A protein surface that offers an exposed strand beside a mix of greasy and charged side chains sets a binder two chemical tasks. It must find partners for backbone hydrogen-bonding groups, and cover nonpolar atoms without stranding a charge away from water. The target here was a phage N-6-adenine-methyltransferase, and the binder was a 93-residue miniprotein. All structures and binding changes came from computer predictions of the interface, and none was measured.

Target sequence: MTHSPNPTQSTPVSAKKAGFTHETAKGATDEWYTPRHIFEALAIERFAMDVCSPGAEKTHVPADVHLTIVEDGLTTPWAGTVWMNPPYSDIAPWMRKLADHGDGIALVFARPDTKWFQAALKQATVACFINGRISFIKGSTGKPAGSPGAGSVLLAYGKAAADAVLHSELGICVTPILAS

Starting binder: MSLDLRLPDADDEEEADEAYQELLRELVELFSEEGRQIEELVVTIRDEDGREAPRLGILPLMHGSPDDPESIEILEEITDLLLNLAREFIRRH

Backbone model:
């Protein structure tokens, strides 16, 4: 079976940053590779799962299990502390699943004016607004992405993930406190 | 340390912009002093009925100078976040 499903062909960056890399190779996701220094600063030796992985041989995420587009991380059960760099084409279900799972770290662009970001933040244990701009590598093309139009945020769910983010010194951390 | 801010009516865009500039200025000032030790800054925003909008605890930067342009951009994003959370809270009334 050769046909790609539609949902992953448009990227969330494309909706905001000129909509590129909507094309997919069979079985491929157009994901952005997180640079190694992020994981070194977090000092998590190993995540249980990378739930939006381009594949173990392509990513720097130290994870026991890599869920690619073939496994479909939205429908596969998660276990342990997870890493998530989610697709933007329909990001809200991913952020809801991470919050419900309650043990993991997502890397997203700051979108404080969007409902999905505000909802994800309200459920987070800690958020870290990363100092400086992250230069990501596009997985589908191998080319560096352009300079991103927004900063990057680590959203941590659960104590272990939050402690890692707090001690990373990657940026300014905020602790959401829900109002009644 | 905590800051208590009172948001104007949800439809008063001019007062909301003034609250943005005041909050940003205070955040920039607090984080621009080298050597200042802030363990946590809690920002509380209240509506006119005394209901509290979402609050954020802000921890100091552990990298870079508080005055560098990248730190200022982060504070701008946090300020925008605080006000968007408050506007959403008010809009639900």
């Amino acid at each position: 079976m050769t046909h790609s499903p539609n949902p992953t062909q448009s990227t969330p960056v494309s909706a905001k940053k000129a909509g590129f890399t909507h094309e997919t190779a069979k079985g491929a996701t157009d994901e952005w590779y997180t640079p190694r220094h992020i994981f070194e600063a977090l000092a998590i030796e190993r995540f249980a799962m990378d739930v939006c992985s381009p594949g173990a041989e392509k990513t720097h995420v130290p994870a026991d299990v890599h869920l690619t587009i073939v496994e479909d991380g939205l429908t596969t059960p998660w276990a342990g502390t997870v890493w998530m760099n989610p697709p933007y084409s329909d990001i809200a279900p991913w952020m809801r699943k991470l919050a419900d799972h309650g043990d993991g770290i997502a890397l997203v662009f700051a979108r404080p004016d969007t409902k999905w970001f505000q909802a994800a933040l309200k459920q987070a244990t800690v958020a870290c607004f990363i100092n400086g701009r992250i230069s990501f590598i596009k997985g589908s093309t191998g080319k560096p992405a352009g300079s991103p139009g927004a900063g990057s945020v680590l959203l941590a769910y659960g104590k272990a993930a939050a402690d890692a983010v707090l001690h990373s010194e990657l940026g300014i951390c905020v602790t959401p406190i829900l109002a009644s | 340390m905590s800051l208590d801010l009172r948001l104007p009516d949800a439809d008063d865009e001019e007062e909301a912009d003034e609250a943005y500039q005041e909050l940003l200025r205070e955040l920039v000032e607090l984080f621009s002093e080298e050597g200042r030790q802030i363990e946590e800054l809690v920002v509380t925003i209240r509506d006119e009925d005394g209901r509290e909008a979402p609050r954020l605890g802000i921890l100091p930067l552990m990298h870079g100078s508080p005055d560098d342009p990248e730190s200022i951009e982060i504070l701008e994003e946090i300020t925008d976040l605080l006000l968007n959370l408050a506007r959403e809270f008010i809009r639900r009334h």

In the starting model, the binder's third strand paired with the backbone of target Cys173, Thr175 and Ile177. Its second helix lay across target Pro112, Phe117, Leu121, Phe129 and Ile172. Each step altered the running best, initially this design. Changed residues always belong to the binder, and the residues they touch belong to the target.

Step 1 changed Asp68 to Ser and Glu88 to Lys. Asp68, in a loop, had no lasting contact, while helical Glu88 formed a salt bridge with Lys115. With both changes, binding was expected to decrease relative to the running best. The variant could not be placed reliably on the target. Repulsion between the two lysines was a plausible cause.

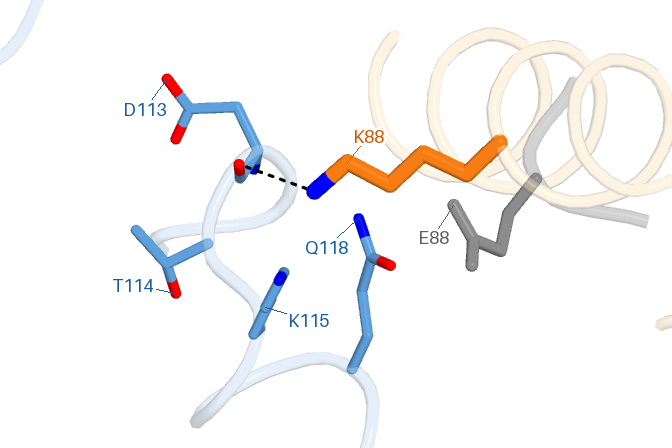
Glu88 to Lys near target Lys115 and Gln118, with the old side chain gray, the new one orange and target residues blue. Throughout, dashed lines are the polar contacts of just the one model drawn; a bond that most other predictions lack is treated as absent in the text.

Step 2 changed Gly57 to Ser and His63 to Leu. Gly57 made a backbone hydrogen bond with Thr175, and His63, in the following loop, rested against Glu169. The predicted interaction was severely undermined, and no dependable binding geometry emerged. Serine may have crowded the paired strands, or leucine may have been a poor neighbour for a carboxylate.

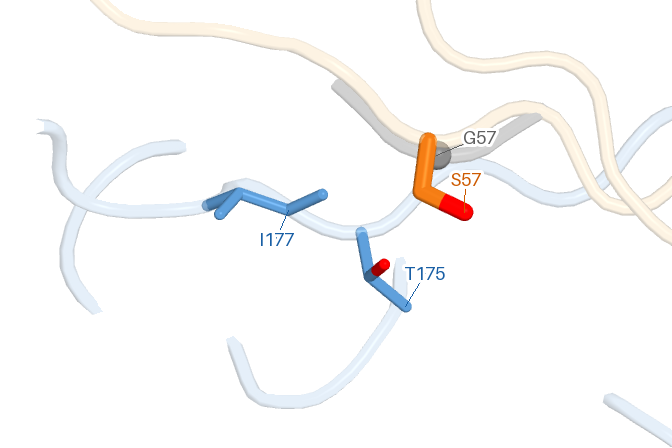
Gly57 to Ser, with target Thr175 and Ile177.

Step 3 changed Leu61 to Glu and Met62 to Leu. In this loop, Leu61 lay against Ile172, while Met62 only grazed Glu169 and Gly171. The computed call was much worse. With the complex too uncertain to interpret, neither change could be singled out.

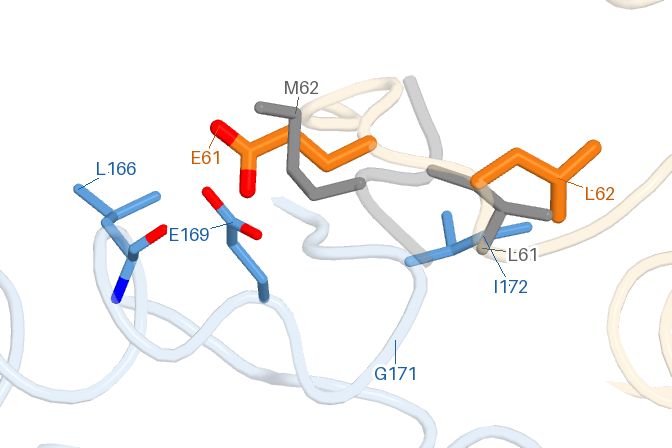
Leu61 to Glu and Met62 to Leu, with target Leu166, Glu169, Gly171 and Ile172.

Step 4 changed Glu52 to Arg and Leu81 to Tyr. Loop residue Glu52 had no regular partner, but helical Leu81 nestled among Pro112, Phe117, Leu121 and Phe129. Predicted binding was greatly weakened, and the binder's placement became unreliable. A rigid ring with a hydroxyl probably fitted this nonpolar hollow less well than leucine.

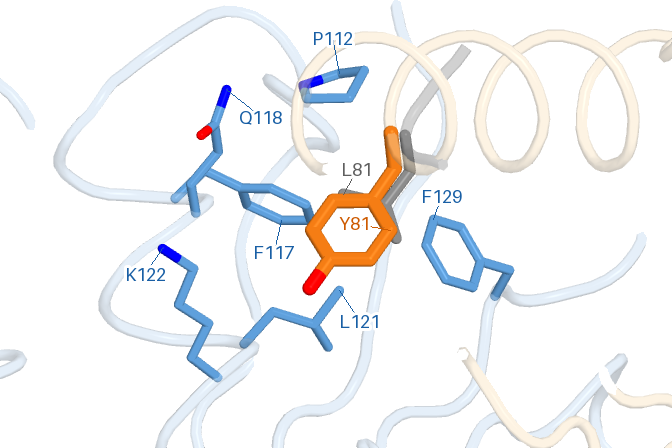
Leu81 to Tyr among target Pro112, Phe117, Leu121 and Phe129.

Step 5 changed Leu56 to Ala and Glu77 to Gln. Leu56 reached from the strand to Pro176, and Glu77 from the helix to Ala110 and Phe129. Modelled affinity stood below that of the running best, with no trustworthy arrangement of the pair. Alanine may have left Pro176 less covered, though the lost charge could also have mattered.

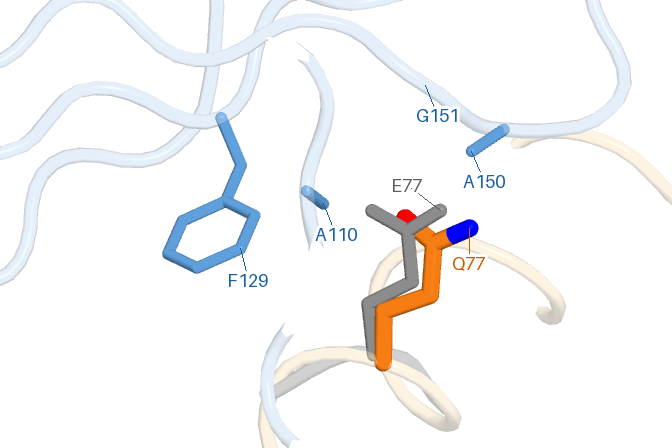
Glu77 to Gln, with target Ala110 and Phe129.

Step 6 changed Ile74 to Leu and Phe89 to Leu, both in the helix. Ile74 touched Phe129, Ile130, Asn131 and Ile172, whereas Phe89 had no persistent target contact. The variant was predicted to bind less tightly, and its position was uncertain. Leucine branches farther out than isoleucine, which might have spoiled the fit at 74. Losing Phe89 might equally have disturbed the binder's own fold.

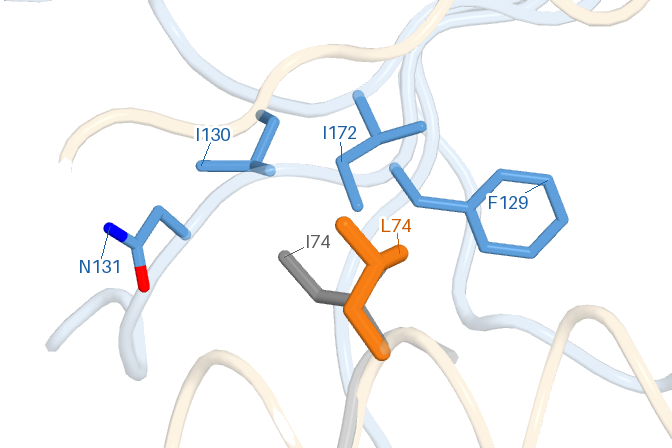
Ile74 to Leu, with target Phe129, Ile130, Asn131 and Ile172.

Step 7 changed Ile74 to Tyr and Glu77 to Gln, replacing two neighbours of Phe129. Binding was expected to fall below that of the running best, and no clear complex resulted. Both replacements of Ile74 had now accompanied losses, as had both uses of Gln77. That suggested a preference for the original residues, although none of these changes was tested alone.

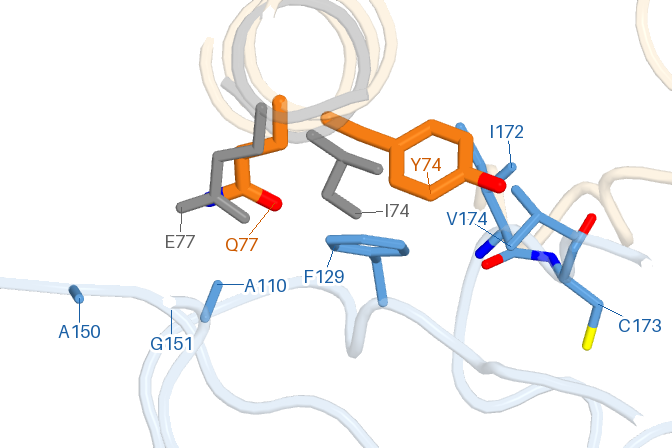
Ile74 to Tyr and Glu77 to Gln, with target Ala110, Phe129 and Ile172.

Step 8 changed Ile58 to Phe and Glu70 to Trp. Strand residue Ile58 brushed Ile172, Cys173 and Val174, and Glu70, early in the helix, met Gly132. The pair undermined the computed interaction and left the geometry in doubt. Either large ring could have held the surfaces apart.

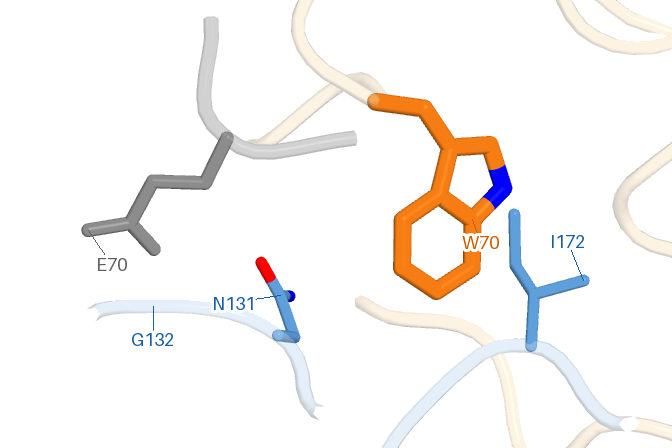
Glu70 to Trp, with target Asn131, Gly132 and Ile172.

Step 9 changed Glu70 to Asn and Asp80 to Ala. These helical acids had touched Gly132 and Pro112, respectively. The predicted call was better, and this became the running best. Asn70 kept Gly132 and hydrogen-bonded to Asn131, as binder Asp68 now did too. Ala80 touched Val13 and Pro112, and binder Glu77 reached Pro112, although binder Ile78 lost Ile172. A short amide probably suited the polar loop, and a methyl group the proline, but their contributions could not be separated.

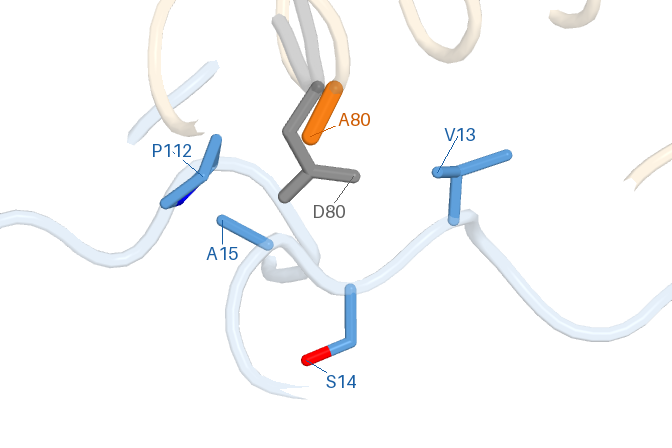
Asp80 to Ala, with target Val13 and Pro112.

Step 10 changed His63 to Glu and Asn84 to Glu. His63 lay against Glu169, while helical Asn84 touched Pro12 and Val13 and hydrogen-bonded to the backbone of Val13 and Pro112. Modelled binding was sharply weakened, with no credible placement. Glu63 would have faced another acid, and Glu84 could not donate a hydrogen bond to a backbone carbonyl. Either could explain the loss.

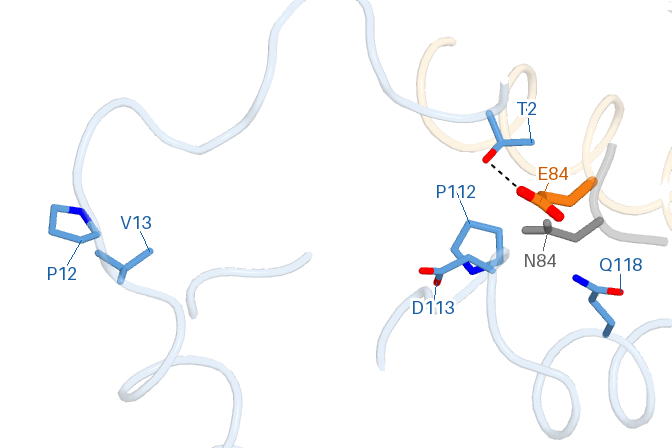
Asn84 to Glu, with target Pro12, Val13 and Pro112.

Step 11 changed only Leu61 to Asp, at a loop position then touching Leu166. Predicted affinity stood above that of the running best, so Asp61 was kept. It lay against Ile172, and binder Glu40 gained a hydrogen bond to Thr175. These contacts did not readily explain why an acid helped. Charge alone was thus an unlikely explanation for step 3, where glutamate's extra length or the change at 62 may have mattered.

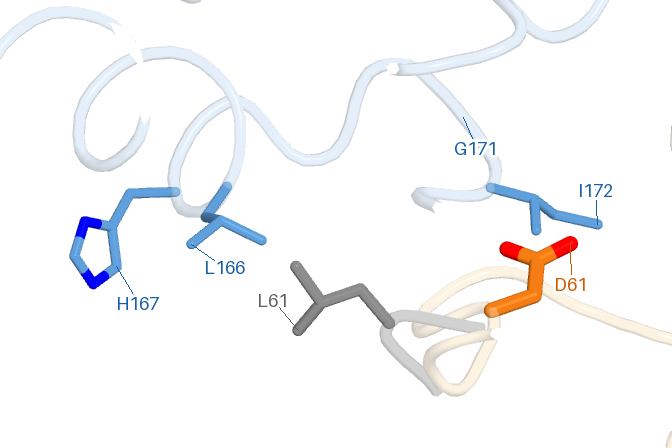
Leu61 to Asp, with target Leu166, Gly171 and Ile172.

Step 12 changed Pro54 to Ala and Leu85 to Met. Pro54, in the strand, skimmed Ile177 and Leu178, and helical Leu85 leaned on Gln118 and Lys122. The variant was expected to bind more tightly and was carried forward. Met85 kept both partners, while Ala54 had none. Binder Leu56 gained Val174 and binder Asn84 packed against Pro112, but binder Arg55 lost its backbone bond to Ile177. Flexible methionine may have settled better between the long polar side chains, or removing proline may have relaxed the strand.

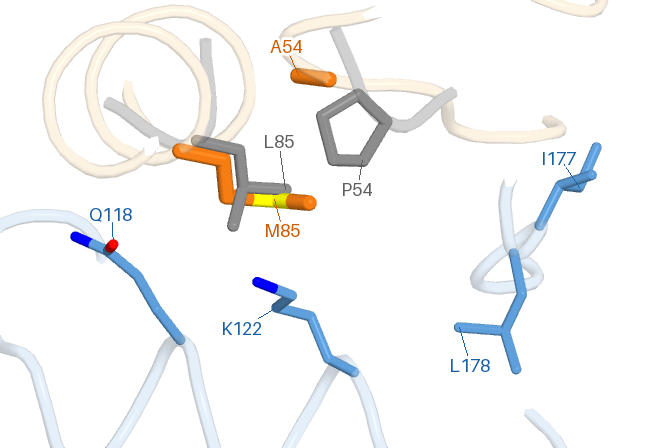
Pro54 to Ala and Leu85 to Met, with target Gln118, Lys122, Ile177 and Leu178.

Step 13 changed Ala54 to Val and Leu56 to Phe. Ala54 lacked a stable contact, and Leu56 touched Val174. Binding was expected to stay about level, so the running best was retained. Val54 also found no partner, while Phe56 spread over Leu121, Val174, Thr175 and Pro176, and binder Arg55 regained its bond to Ile177. There was apparently room for a ring, but broader contact brought no clear predicted benefit.

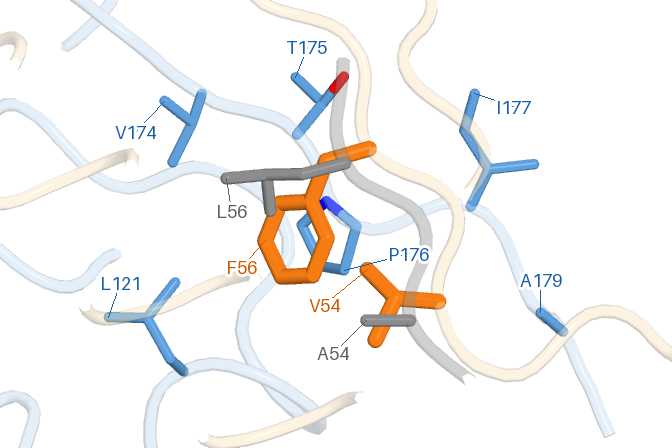
Ala54 to Val and Leu56 to Phe, with target Leu121, Val174, Pro176 and Ile177.

Step 14 changed only Leu81 to His, where leucine sat against Pro112, Phe117 and Leu121. The predicted interaction was badly undermined, and the binder had no convincing position. This isolated position 81 and, together with the tyrosine result, suggested that polar rings were poorly suited to the hollow.

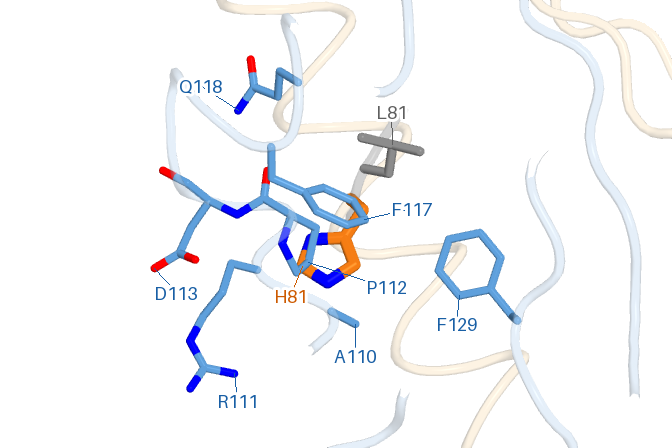
Leu81 to His, with target Pro112, Phe117 and Phe129.

Step 15 changed Leu59 to Ile and Gly64 to Arg. Leu59 packed against Cys173 and paired with its backbone, while Gly64, in the loop, had no consistent contact. The computed call was better, and both were kept. Ile59 preserved those contacts, and Arg64 lay along Asn131 and hydrogen-bonded to the backbone of Glu169. Binder Arg55 recovered its bond to Ile177 and binder Asp61 reached Gly171, while binder Ile58 lost Val174. Arginine's reach and isoleucine's liking for strands could both have helped.

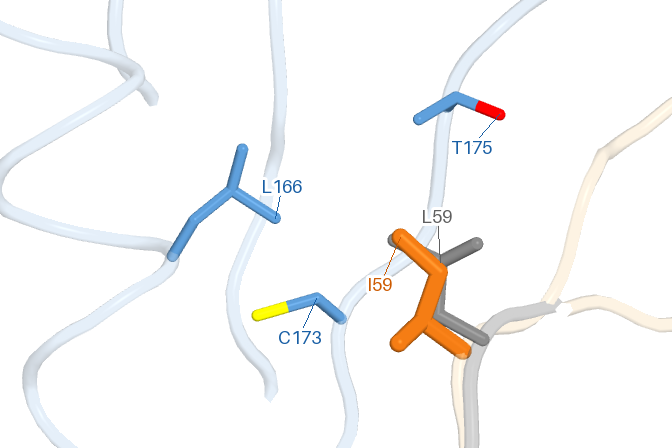
Leu59 to Ile, with target Leu166, Cys173 and Thr175.

Step 16 changed Ala80 to Trp and Leu81 to Ala. Both had touched Pro112, and Leu81 also met Phe117 and Leu121. Predicted binding was greatly weakened. Trp80 still touched Pro112, but Ala81 scarcely reached the hollow, and the binder shifted. Binder Arg55 and Gly57 made new backbone bonds to Ala179 and Ile177, respectively, while binder Glu40 lost Thr175. An underfilled hollow, perhaps with crowding from tryptophan, may have let the strand slip.

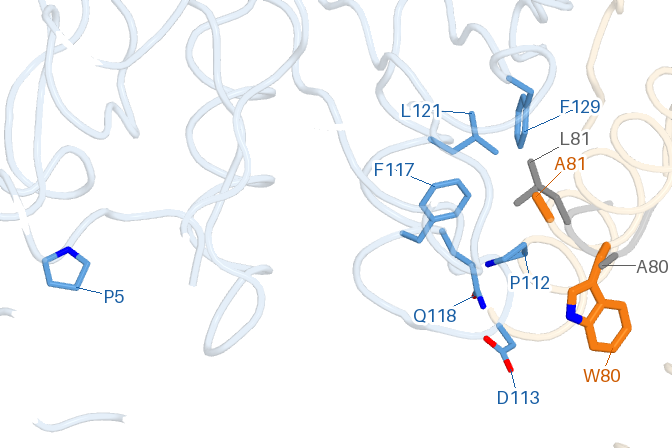
Ala80 to Trp and Leu81 to Ala, with target Pro112, Phe117 and Leu121.

The overall best came from step 15 and carried Ala54, Ile59, Asp61, Arg64, Asn70, Ala80 and Met85. It was predicted to bind far better than the start, with a confidently modelled interface.

Final binder: MSLDLRLPDADDEEEADEAYQELLRELVELFSEEGRQIEELVVTIRDEDGREAARLGIIPDMHRSPDDPNSIEILEEITALLLNMAREFIRRH

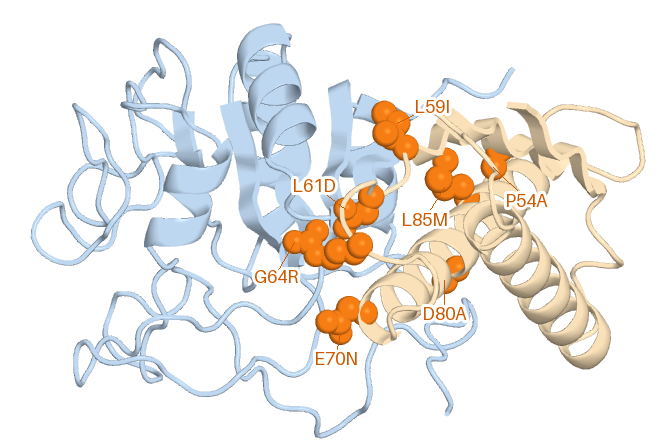
The whole final complex, with the target pale blue, the binder pale orange and side chains that differ from the start as orange spheres.

For this target, the predictions favor a binder strand that pairs through Arg55, Gly57 and Ile59 with target Ile177, Thr175 and Cys173. Beside it, they favor a helix presenting aliphatic side chains: Ile74 and Ile78 toward target Phe129, and above all Leu81 toward Pro112, Phe117 and Leu121. Binder Ala80 and Met85 suited the edges of that patch.

Around the rim, they favor polar binder residues: Asp61 near target Ile172, His63 and Arg64 near Glu169, Asp68 and Asn70 near Asn131, and Asn84 donating to the Pro112 backbone. They argue most directly against histidine at binder position 81. With less certainty, since the changes came in pairs, they also discourage tyrosine or alanine there, replacing Gly57, Ile74 or Glu77, large rings at 58, 70 or 80, acids at 63 or 84, and a lysine at 88 facing target Lys115.